# Side-chain replacements in a nanobody against a Deinococcus DUF1127 protein

The starting design is a nanobody (VHH), modelled with all three of its binding loops (CDRs) against a largely helical, arginine-rich surface of a DUF1127 domain-containing protein from Deinococcus.

Starting design: EVQLLESGGGEVQPGGSLRLSCAASGFTIGDYDMSWYRQAPGKQREWVSIIMFGGLTNYAESVKGRFTISRDNAKNTLYLQMSSLRAEDTAVYYCARAKDDGFYFYPSGIDYWGQGTLVTVKP

Target: MTSRTRTDRLRLRNALWQQLRTTEPGAAGFEQTLARLADLTGWDRARILAGLGLTEPDLTTRSLPARRGG

Modelled complex:
Amino acid sequence: MTSRTRTDRLRLRNALWQQLRTTEPGAAGFEQTLARLADLTGWDRARILAGLGLTEPDLTTRSLPARRGG
Amino acid sequence: EVQLLESGGGEVQPGGSLRLSCAASGFTIGDYDMSWYRQAPGKQREWVSIIMFGGLTNYAESVKGRFTISRDNAKNTLYLQMSSLRAEDTAVYYCARAKDDGFYFYPSGIDYWGQGTLVTVKP
Repeated sequence: MTSRTRTDRLRLRNALWQQLRTTEPGAAGFEQTLARLADLTGWDRARILAGLGLTEPDLTTRSLPARRGG
Repeated sequence: EVQLLESGGGEVQPGGSLRLSCAASGFTIGDYDMSWYRQAPGKQREWVSIIMFGGLTNYAESVKGRFTISRDNAKNTLYLQMSSLRAEDTAVYYCARAKDDGFYFYPSGIDYWGQGTLVTVKP
């Protein structure tokens, strides 16, 4: 694996991470982007959500709108 | 040999400021995700902040708005600017290089640690 290949992978990871940070947790593209990031990195869903300051209850805002911060 | 050497720790009054430095050698700091961790007496080591490859940053909620992570690639040095310091910020602060696939919130995602620098916020 070349240095350029590593750089491309890290750039994609960062792009997906930034997209998640700017996407509302209930929005159409959120789950797809999260899944792509998980596939790329091997990070599980719970870890990705924790890195965003979110939990599974935060994704179902109709029942409990209060957020726990990250 | 990868080495990380922290400096800039010391005693400071509540509300004060300090800048920590971490001089890196054996690798190019800008090619990696770099983190600060801290460990208070009797507590587990906890993540404080990350600057990712490419410059994206994140912070633990307890320091957000008060601490700023940055780096100077020409000097191969990582920084943590700490402001509005509180007693609960008292800890040994560690510079850390994250593994490419490591989850940076956990020490298991780190491949190299510095020796640490002590920050004491006096009452």

Every structure and outcome here comes from calculation, with nothing measured in an experiment. Numbering runs sequentially along each chain and follows no antibody scheme.

In CDR1, Asp33 forms a salt bridge with target Arg13. In CDR2, Met52 rests on target Trp17, and Phe53 on target Thr7 and Leu10. CDR3 pairs Asp100 with target Arg6 and spreads aromatic rings over target Trp43, Arg47, Ala50 and Gly51.

Each mutant is made from the current lead and compared with it. Replacements carry forward only when predicted binding improves.

## Asp33Asn, Gly102Ala and Tyr106Asp

CDR1's Asp33 pairs with target Arg13, while in CDR3 Gly102 grazes target Trp43 and Tyr106 lies against target Arg47. What do asparagine, alanine and aspartate do in their places?

Prediction: The calculation disfavors this mutant and finds no reliable pose. Losing both a salt bridge and a ring's packing may be responsible.

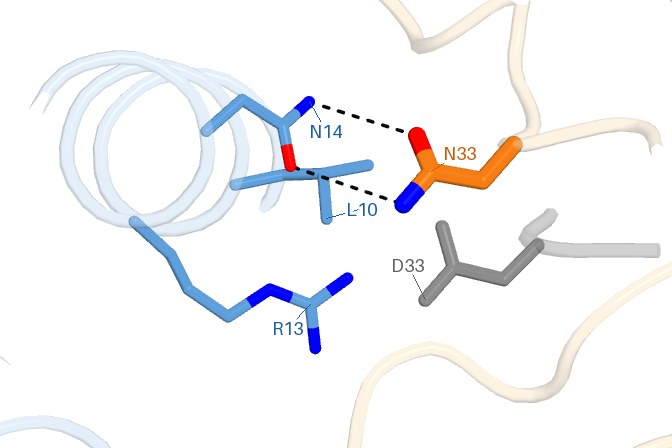
Asp33Asn near target Leu10, Arg13 and Asn14, with the old side chain gray, the new one orange and target residues blue. These views use one predicted model apiece and draw its polar contacts as dashes; some don't hold up in repeat predictions, and the text doesn't count them.

## Leu56Trp, Asp100Glu and Tyr106Ala

CDR2's Leu56 touches target Asn14 and Gln18. CDR3's Asp100 pairs with target Arg6, and Tyr106 meets target Arg47. What if the first two grow and the third shrinks?

Prediction: The mutant is predicted to bind worse, and its placement is uncertain. Alanine probably cannot cover the arginine as a ring does, though any of the replacements could contribute.

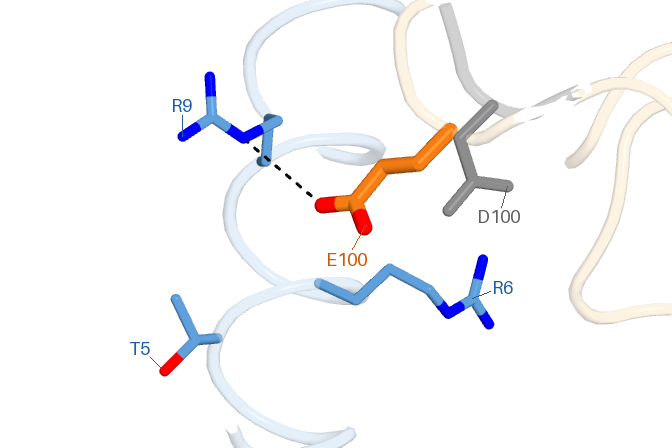
Asp100Glu near target Thr5, Arg6 and Arg9.

## Gly54Pro and Phe103Arg

Gly54 in CDR2 brushes target Asn14, and Phe103 in CDR3 sits against target Trp43 and Arg47. How do proline and arginine fare here?

Prediction: Predicted binding is greatly reduced, with no dependable pose. The new positive charge may repel target Arg47, and proline may strain CDR2.

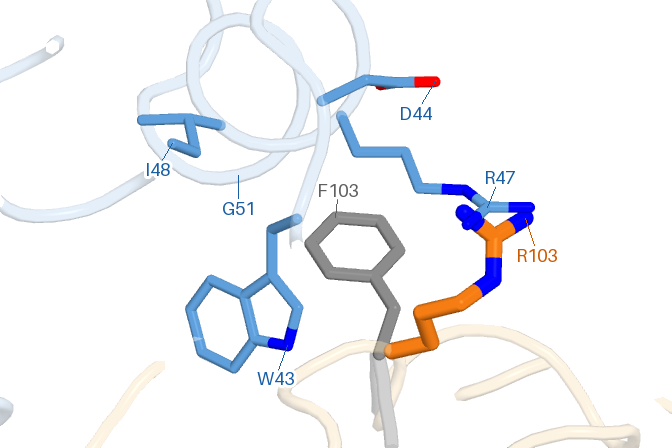
Phe103Arg, overlaid on the current lead's pose, near target Trp43 and Arg47.

## Tyr32Asp, Asp101Val and Gly102Phe

CDR1's Tyr32 skims target Arg6. In CDR3, Asp101 makes a backbone hydrogen bond to target Trp43, which Gly102 lightly touches. What follows from an acid in CDR1 and two hydrophobic side chains in CDR3?

Prediction: The predicted effect is strongly negative. No clear pose emerges, so crowding by valine and phenylalanine is only a possible explanation.

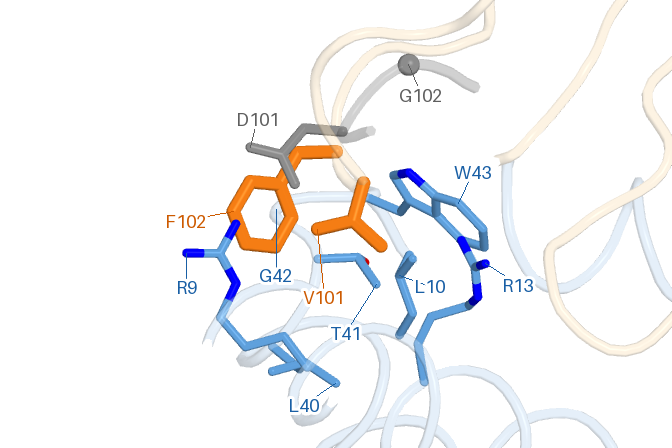
Asp101Val and Gly102Phe near target Arg9, Arg13 and Trp43.

## Asp101Glu, Tyr104Pro and Phe105Pro

Within CDR3, Asp101 bonds through its backbone to target Trp43, Tyr104 grazes target Trp17 and Gly51, and Phe105 covers target Ala50 and Gly51. How does the loop take a longer acid and two prolines?

Prediction: Predicted binding is reduced, and the pose is unresolved. The prolines remove two aromatic rings and restrict the backbone, which may reshape the loop.

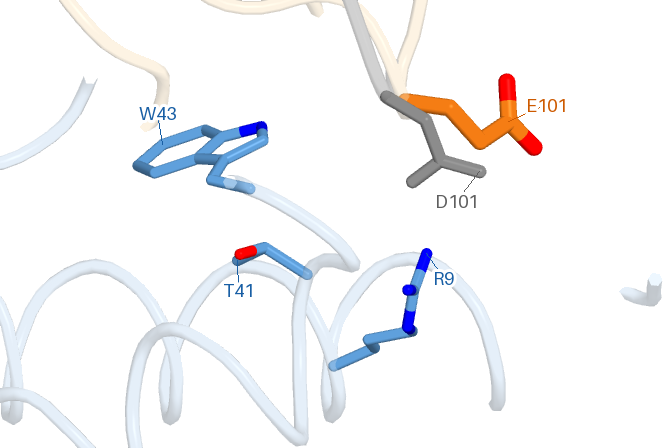
Asp101Glu near target Arg9, Thr41 and Trp43.

## Asn58Tyr and Tyr106Phe

CDR2's Asn58 hydrogen-bonds to the backbone of target Gly51, and CDR3's Tyr106 leans on target Arg47. What comes of adding a ring to one and taking the hydroxyl from the other?

Prediction: Predicted binding is essentially unchanged. The pose shifts, with Tyr58 settling on target Trp17 and Arg21 while Phe106 keeps the Arg47 contact. The new packing may be offset by the loss of two hydrogen bonds, that of Asn58 and one from binder Thr57 to target Arg21.

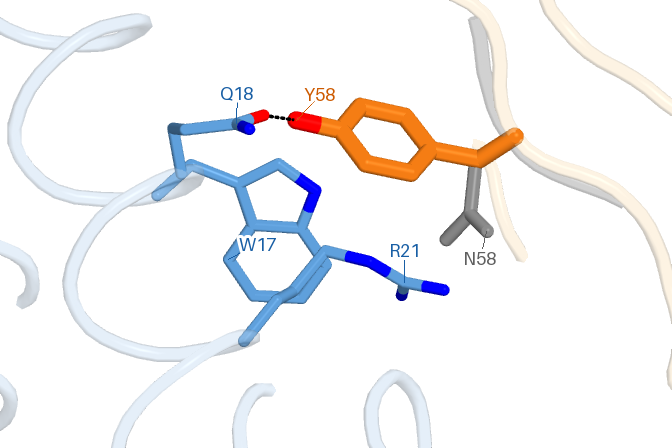
Asn58Tyr near target Trp17, Gln18 and Arg21, with the old binder overlaid on the new pose.

## Met52Gln

Met52 in CDR2 rests on target Trp17. What does a polar side chain of similar length do?

Prediction: The predicted effect is about neutral. Gln52 only brushes target Arg13, Asn14 and Trp17, but binder Tyr104 gains a hydrogen bond to that tryptophan and binder Phe105 packs against it. These gains seem to balance contacts lost elsewhere.

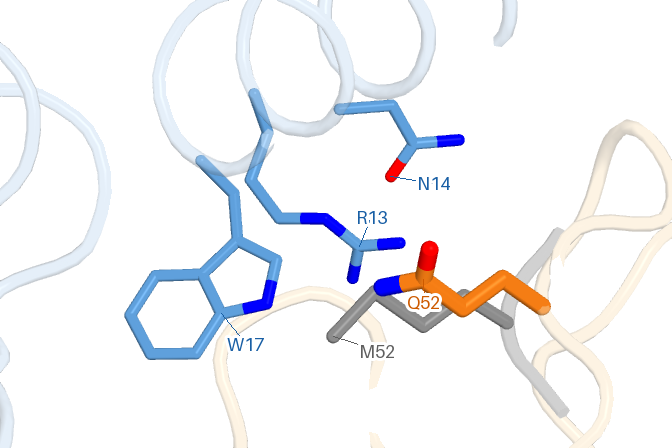
Met52Gln near target Arg13, Asn14 and Trp17.

## Tyr59Ile and Phe103Val

CDR2's Tyr59 hardly reaches target Gly70, whereas CDR3's Phe103 presses on target Trp43 and Arg47. How do branched aliphatic side chains compare?

Prediction: This mutant is predicted to bind worse and cannot be placed reliably. Valine may be too short to span the two target residues.

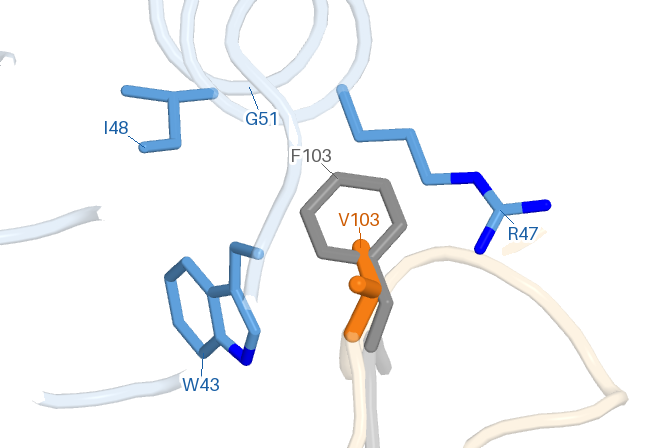
Phe103Val near target Trp43, Arg47, Ile48 and Gly51.

## Phe53His

Phe53 in CDR2 packs against target Thr7 and Leu10 and makes a backbone hydrogen bond to target Asn14. What happens with histidine's ring?

Prediction: The replacement is disfavored by the calculation, leaving no trustworthy pose. A smaller, more polar ring probably suits the surface around target Leu10 less well.

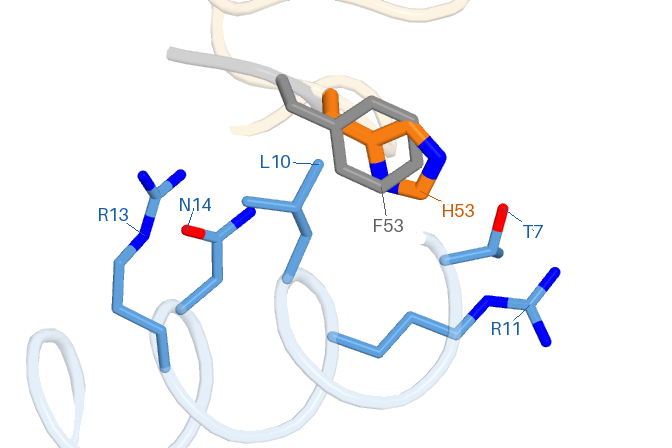
Phe53His near target Thr7, Leu10 and Asn14.

## Ser108Asp

Ser108 in CDR3 has no lasting contact with the target. Does a negative charge there matter?

Prediction: Predicted binding is improved, and the mutant becomes the current lead. Asp108 forms a salt bridge with target Arg47, the likely source of the gain. Binder Phe103 also reaches target Trp17 and Gly51, while binder Asn58 and Phe105 lose their contacts with that glycine.

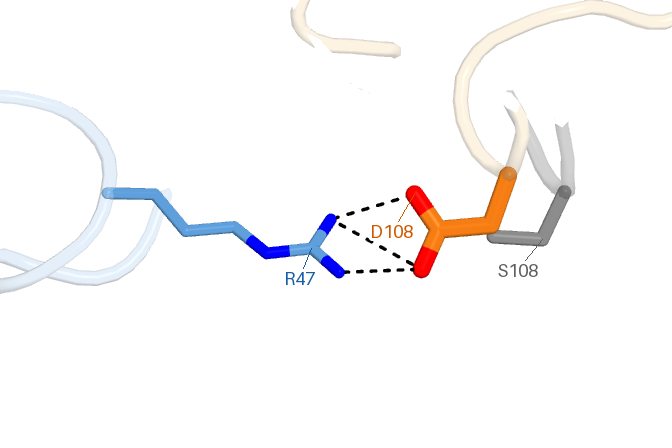
Ser108Asp near target Arg47.

## Asn58Tyr and Phe103Leu

CDR2's Asn58 now just grazes target Arg21, and CDR3's Phe103 touches target Trp17, Trp43, Arg47 and Gly51. What if the first gains a ring and the second gives one up?

Prediction: The calculation favors the pair, making this the current lead. Tyr58 lies on target Trp17 and Arg21, Leu103 retains target Trp43 and Arg47, and binder Phe105 takes over target Trp17 and Gly51. Tyrosine may help this time because Asn58 has no hydrogen bond left to lose, but neither replacement is tested alone.

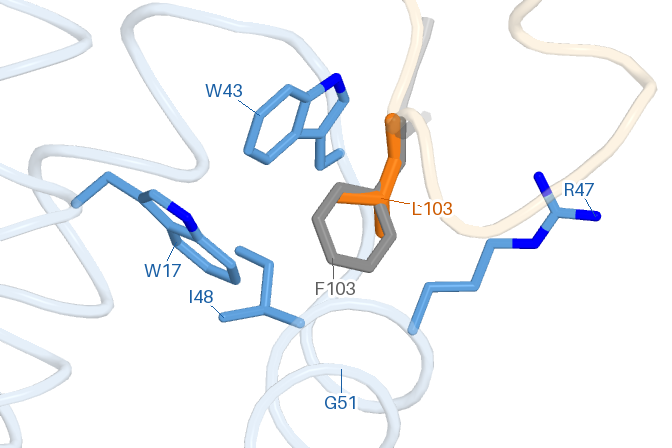
Phe103Leu near target Trp17, Trp43 and Arg47.

## Leu103Phe, Tyr104Pro and Asp108Ser

In CDR3, Leu103 meets target Trp43 and Arg47, Tyr104 packs and hydrogen-bonds with target Trp17, and Asp108 pairs with target Arg47. How do two reversions and a proline fare?

Prediction: The predicted effect is negative. Phe103 adds target Ile48 and Gly51, but Pro104 touches target Trp43 instead of Trp17, and Ser108 makes no steady contact. The lost polar interactions probably outweigh the added packing.

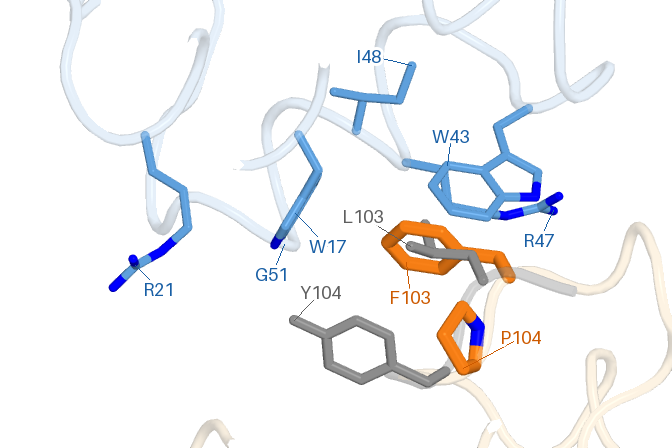
Leu103Phe and Tyr104Pro near target Trp17, Trp43 and Arg47.

## Asp31Ala, Leu103Pro and Asp108Ser

CDR1's Asp31 makes a backbone hydrogen bond to target Arg6. CDR3's Leu103 rests on target Trp43 and Arg47, and Asp108 pairs with the latter. What happens with two fewer acids and a proline?

Prediction: The mutant is predicted to bind far worse, with no settled pose. Weaker attraction to the target's arginines and a distorted CDR3 are both plausible causes.

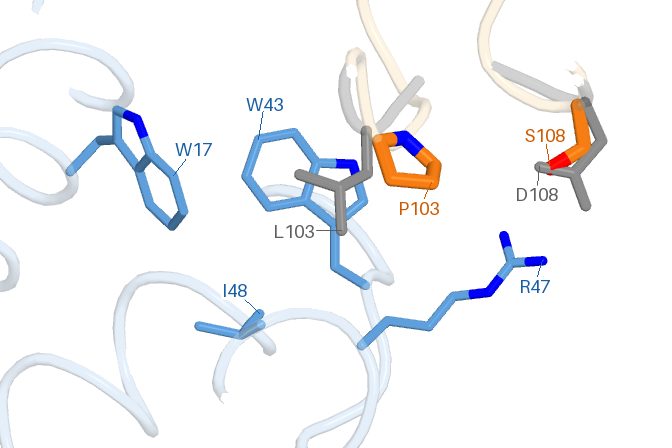
Leu103Pro and Asp108Ser, overlaid on the current lead's pose, near target Trp43 and Arg47.

## Tyr58Gly and Leu103Phe

Tyr58 in CDR2 covers target Trp17 and Arg21, and Leu103 in CDR3 contacts target Trp43 and Arg47. What results from glycine at the first and phenylalanine at the second?

Prediction: Predicted binding is reduced. Phe103 extends to target Trp17, Ile48 and Gly51, but Gly58 scarcely reaches target Arg21 and Gly70. The missing tyrosine ring is the likelier cause.

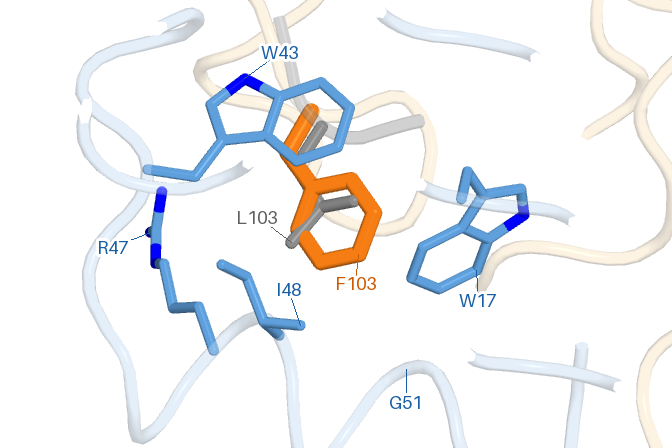
Leu103Phe near target Trp17, Trp43, Arg47 and Ile48.

## Asp101Glu, Leu103Phe and Tyr106Phe

In CDR3, Asp101 bonds through its backbone to target Trp43, Tyr106 lies on target Arg47, and Leu103 touches both. What do three conservative replacements do together?

Prediction: The mutant is predicted to bind better and becomes the current lead. Glu101 keeps the backbone bond and adds a salt bridge to target Arg9, Phe103 adds target Trp17 and Gly51, and Phe106 stays on target Arg47. Glutamate's longer reach may contribute, though the credit cannot be divided.

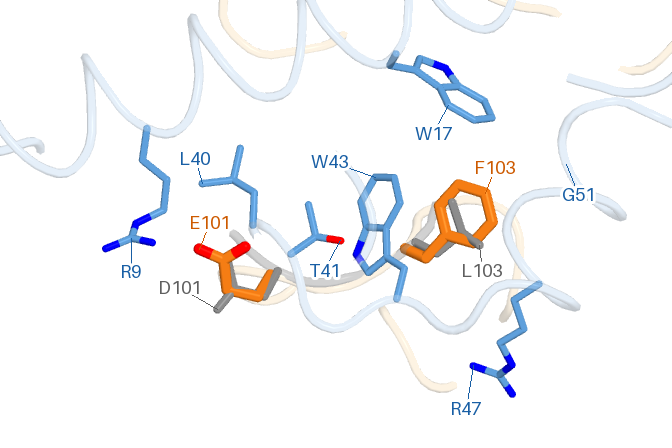
Leu103Phe and Asp101Glu near target Arg9, Trp17, Trp43 and Arg47.

## Pro107Asp and Ile110Ala

Neither Pro107 nor Ile110 in CDR3 touches the target consistently. Do aspartate and alanine make a difference?

Prediction: Predicted binding stays about the same. Neither new residue makes a steady contact, suggesting that added negative charge needs a partner within reach.

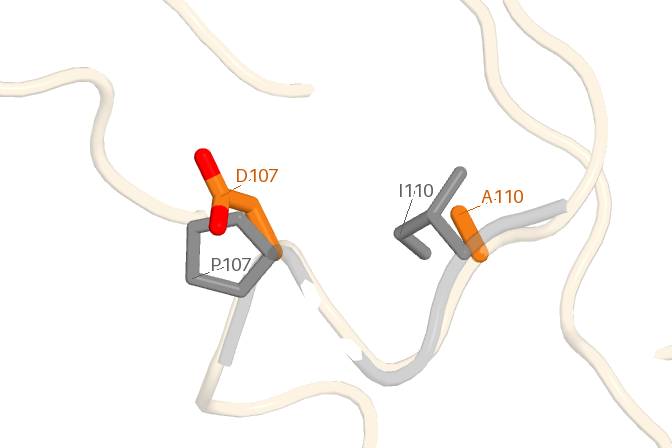
Pro107Asp and Ile110Ala, with no target residue close enough to draw.

## Phe105Asn and Phe106Tyr

CDR3's Phe105 covers target Ala50 and Gly51, and Phe106 lies along target Arg47. What if both become more polar?

Prediction: The pair is disfavored by the calculation. Tyr106 keeps the arginine contact, but Asn105 only skims target Gly51, and binder Tyr104 loses its hydrogen bond to target Trp17. Reduced hydrophobic cover at binder position 105 is the probable cost.

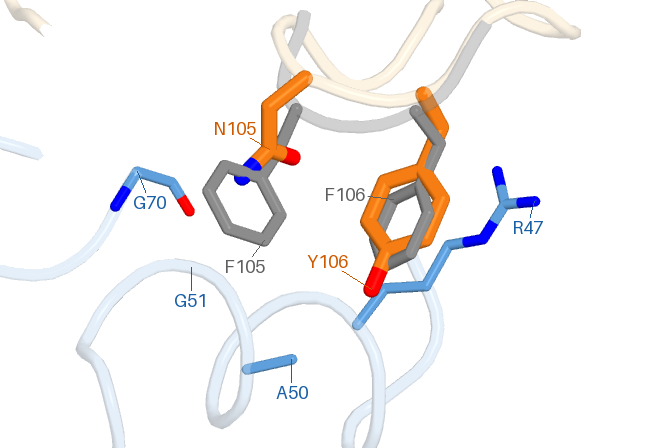
Phe105Asn and Phe106Tyr near target Arg47, Ala50 and Gly51.

## Phe103Val, Phe105Leu and Phe106Glu

These three CDR3 rings together cover target Trp17, Trp43, Arg47, Ala50 and Gly51. How do two aliphatic side chains and an acid compare?

Prediction: The calculation strongly disfavors them and yields no convincing pose. Glutamate could in principle pair with target Arg47, but that apparently does not make up for so much lost aromatic surface.

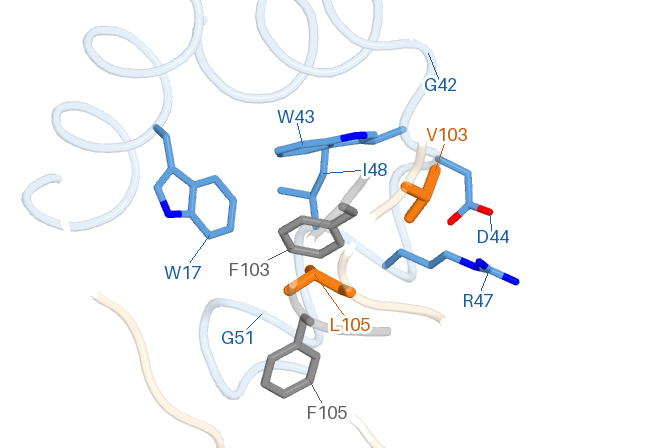
Phe103Val and Phe105Leu near target Trp17, Trp43, Arg47 and Gly51.

## Asp100Gln and Phe106Lys

In CDR3, Asp100 forms a salt bridge with target Arg6, and Phe106 rests on target Arg47. What follows from a neutral amide and a lysine?

Prediction: Predicted binding is sharply reduced, and no pose is well defined. Glutamine cannot form the salt bridge, and lysine likely repels the target's arginines.

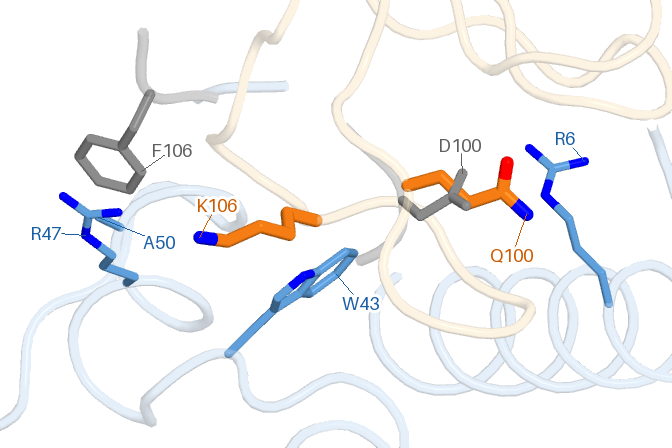
Phe106Lys and Asp100Gln, overlaid on the current lead's pose, near target Arg6 and Arg47.

## Asn58Tyr, Asp101Glu, Tyr106Phe and Ser108Asp together

The best design overall carries these four replacements, with binder position 103 back at phenylalanine. It is predicted to bind far better than the starting design, and its interface is modelled with confidence.

Final design: EVQLLESGGGEVQPGGSLRLSCAASGFTIGDYDMSWYRQAPGKQREWVSIIMFGGLTYYAESVKGRFTISRDNAKNTLYLQMSSLRAEDTAVYYCARAKDEGFYFFPDGIDYWGQGTLVTVKP

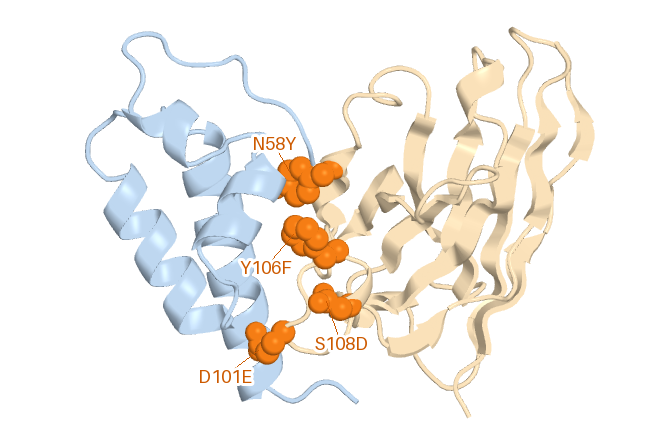
The whole final complex, with the target pale blue, the binder pale orange and side chains that differ from the start as orange spheres.

## What this target wants from a binder

The predictions favor acids placed within reach of the target's arginines. Binder Asp33, Asp100, Glu101 and Asp108 pair with target Arg13, Arg6, Arg9 and Arg47, respectively, although only Asp108 has its benefit shown in isolation.

They also favor broad packing. In CDR2, this means phenylalanine over histidine at position 53, against target Leu10, and probably tyrosine at 58, against target Trp17 and Arg21. In CDR3, it means phenylalanine or leucine at 103 against target Trp43 and Arg47, tyrosine at 104 for target Trp17, phenylalanine at 105 over target Ala50 and Gly51, and phenylalanine or tyrosine at 106 along target Arg47. Binder positions 52, 107 and 110 tolerate the replacements tried.

The calculation disfavors mutants that put positive charge near target Arg47, remove paired acids, introduce proline at binder positions 54 or 103 to 105, or trade contacting rings for small or charged side chains. Most of these replacements come in combinations, so the overall pattern is firmer than the case against any one of them.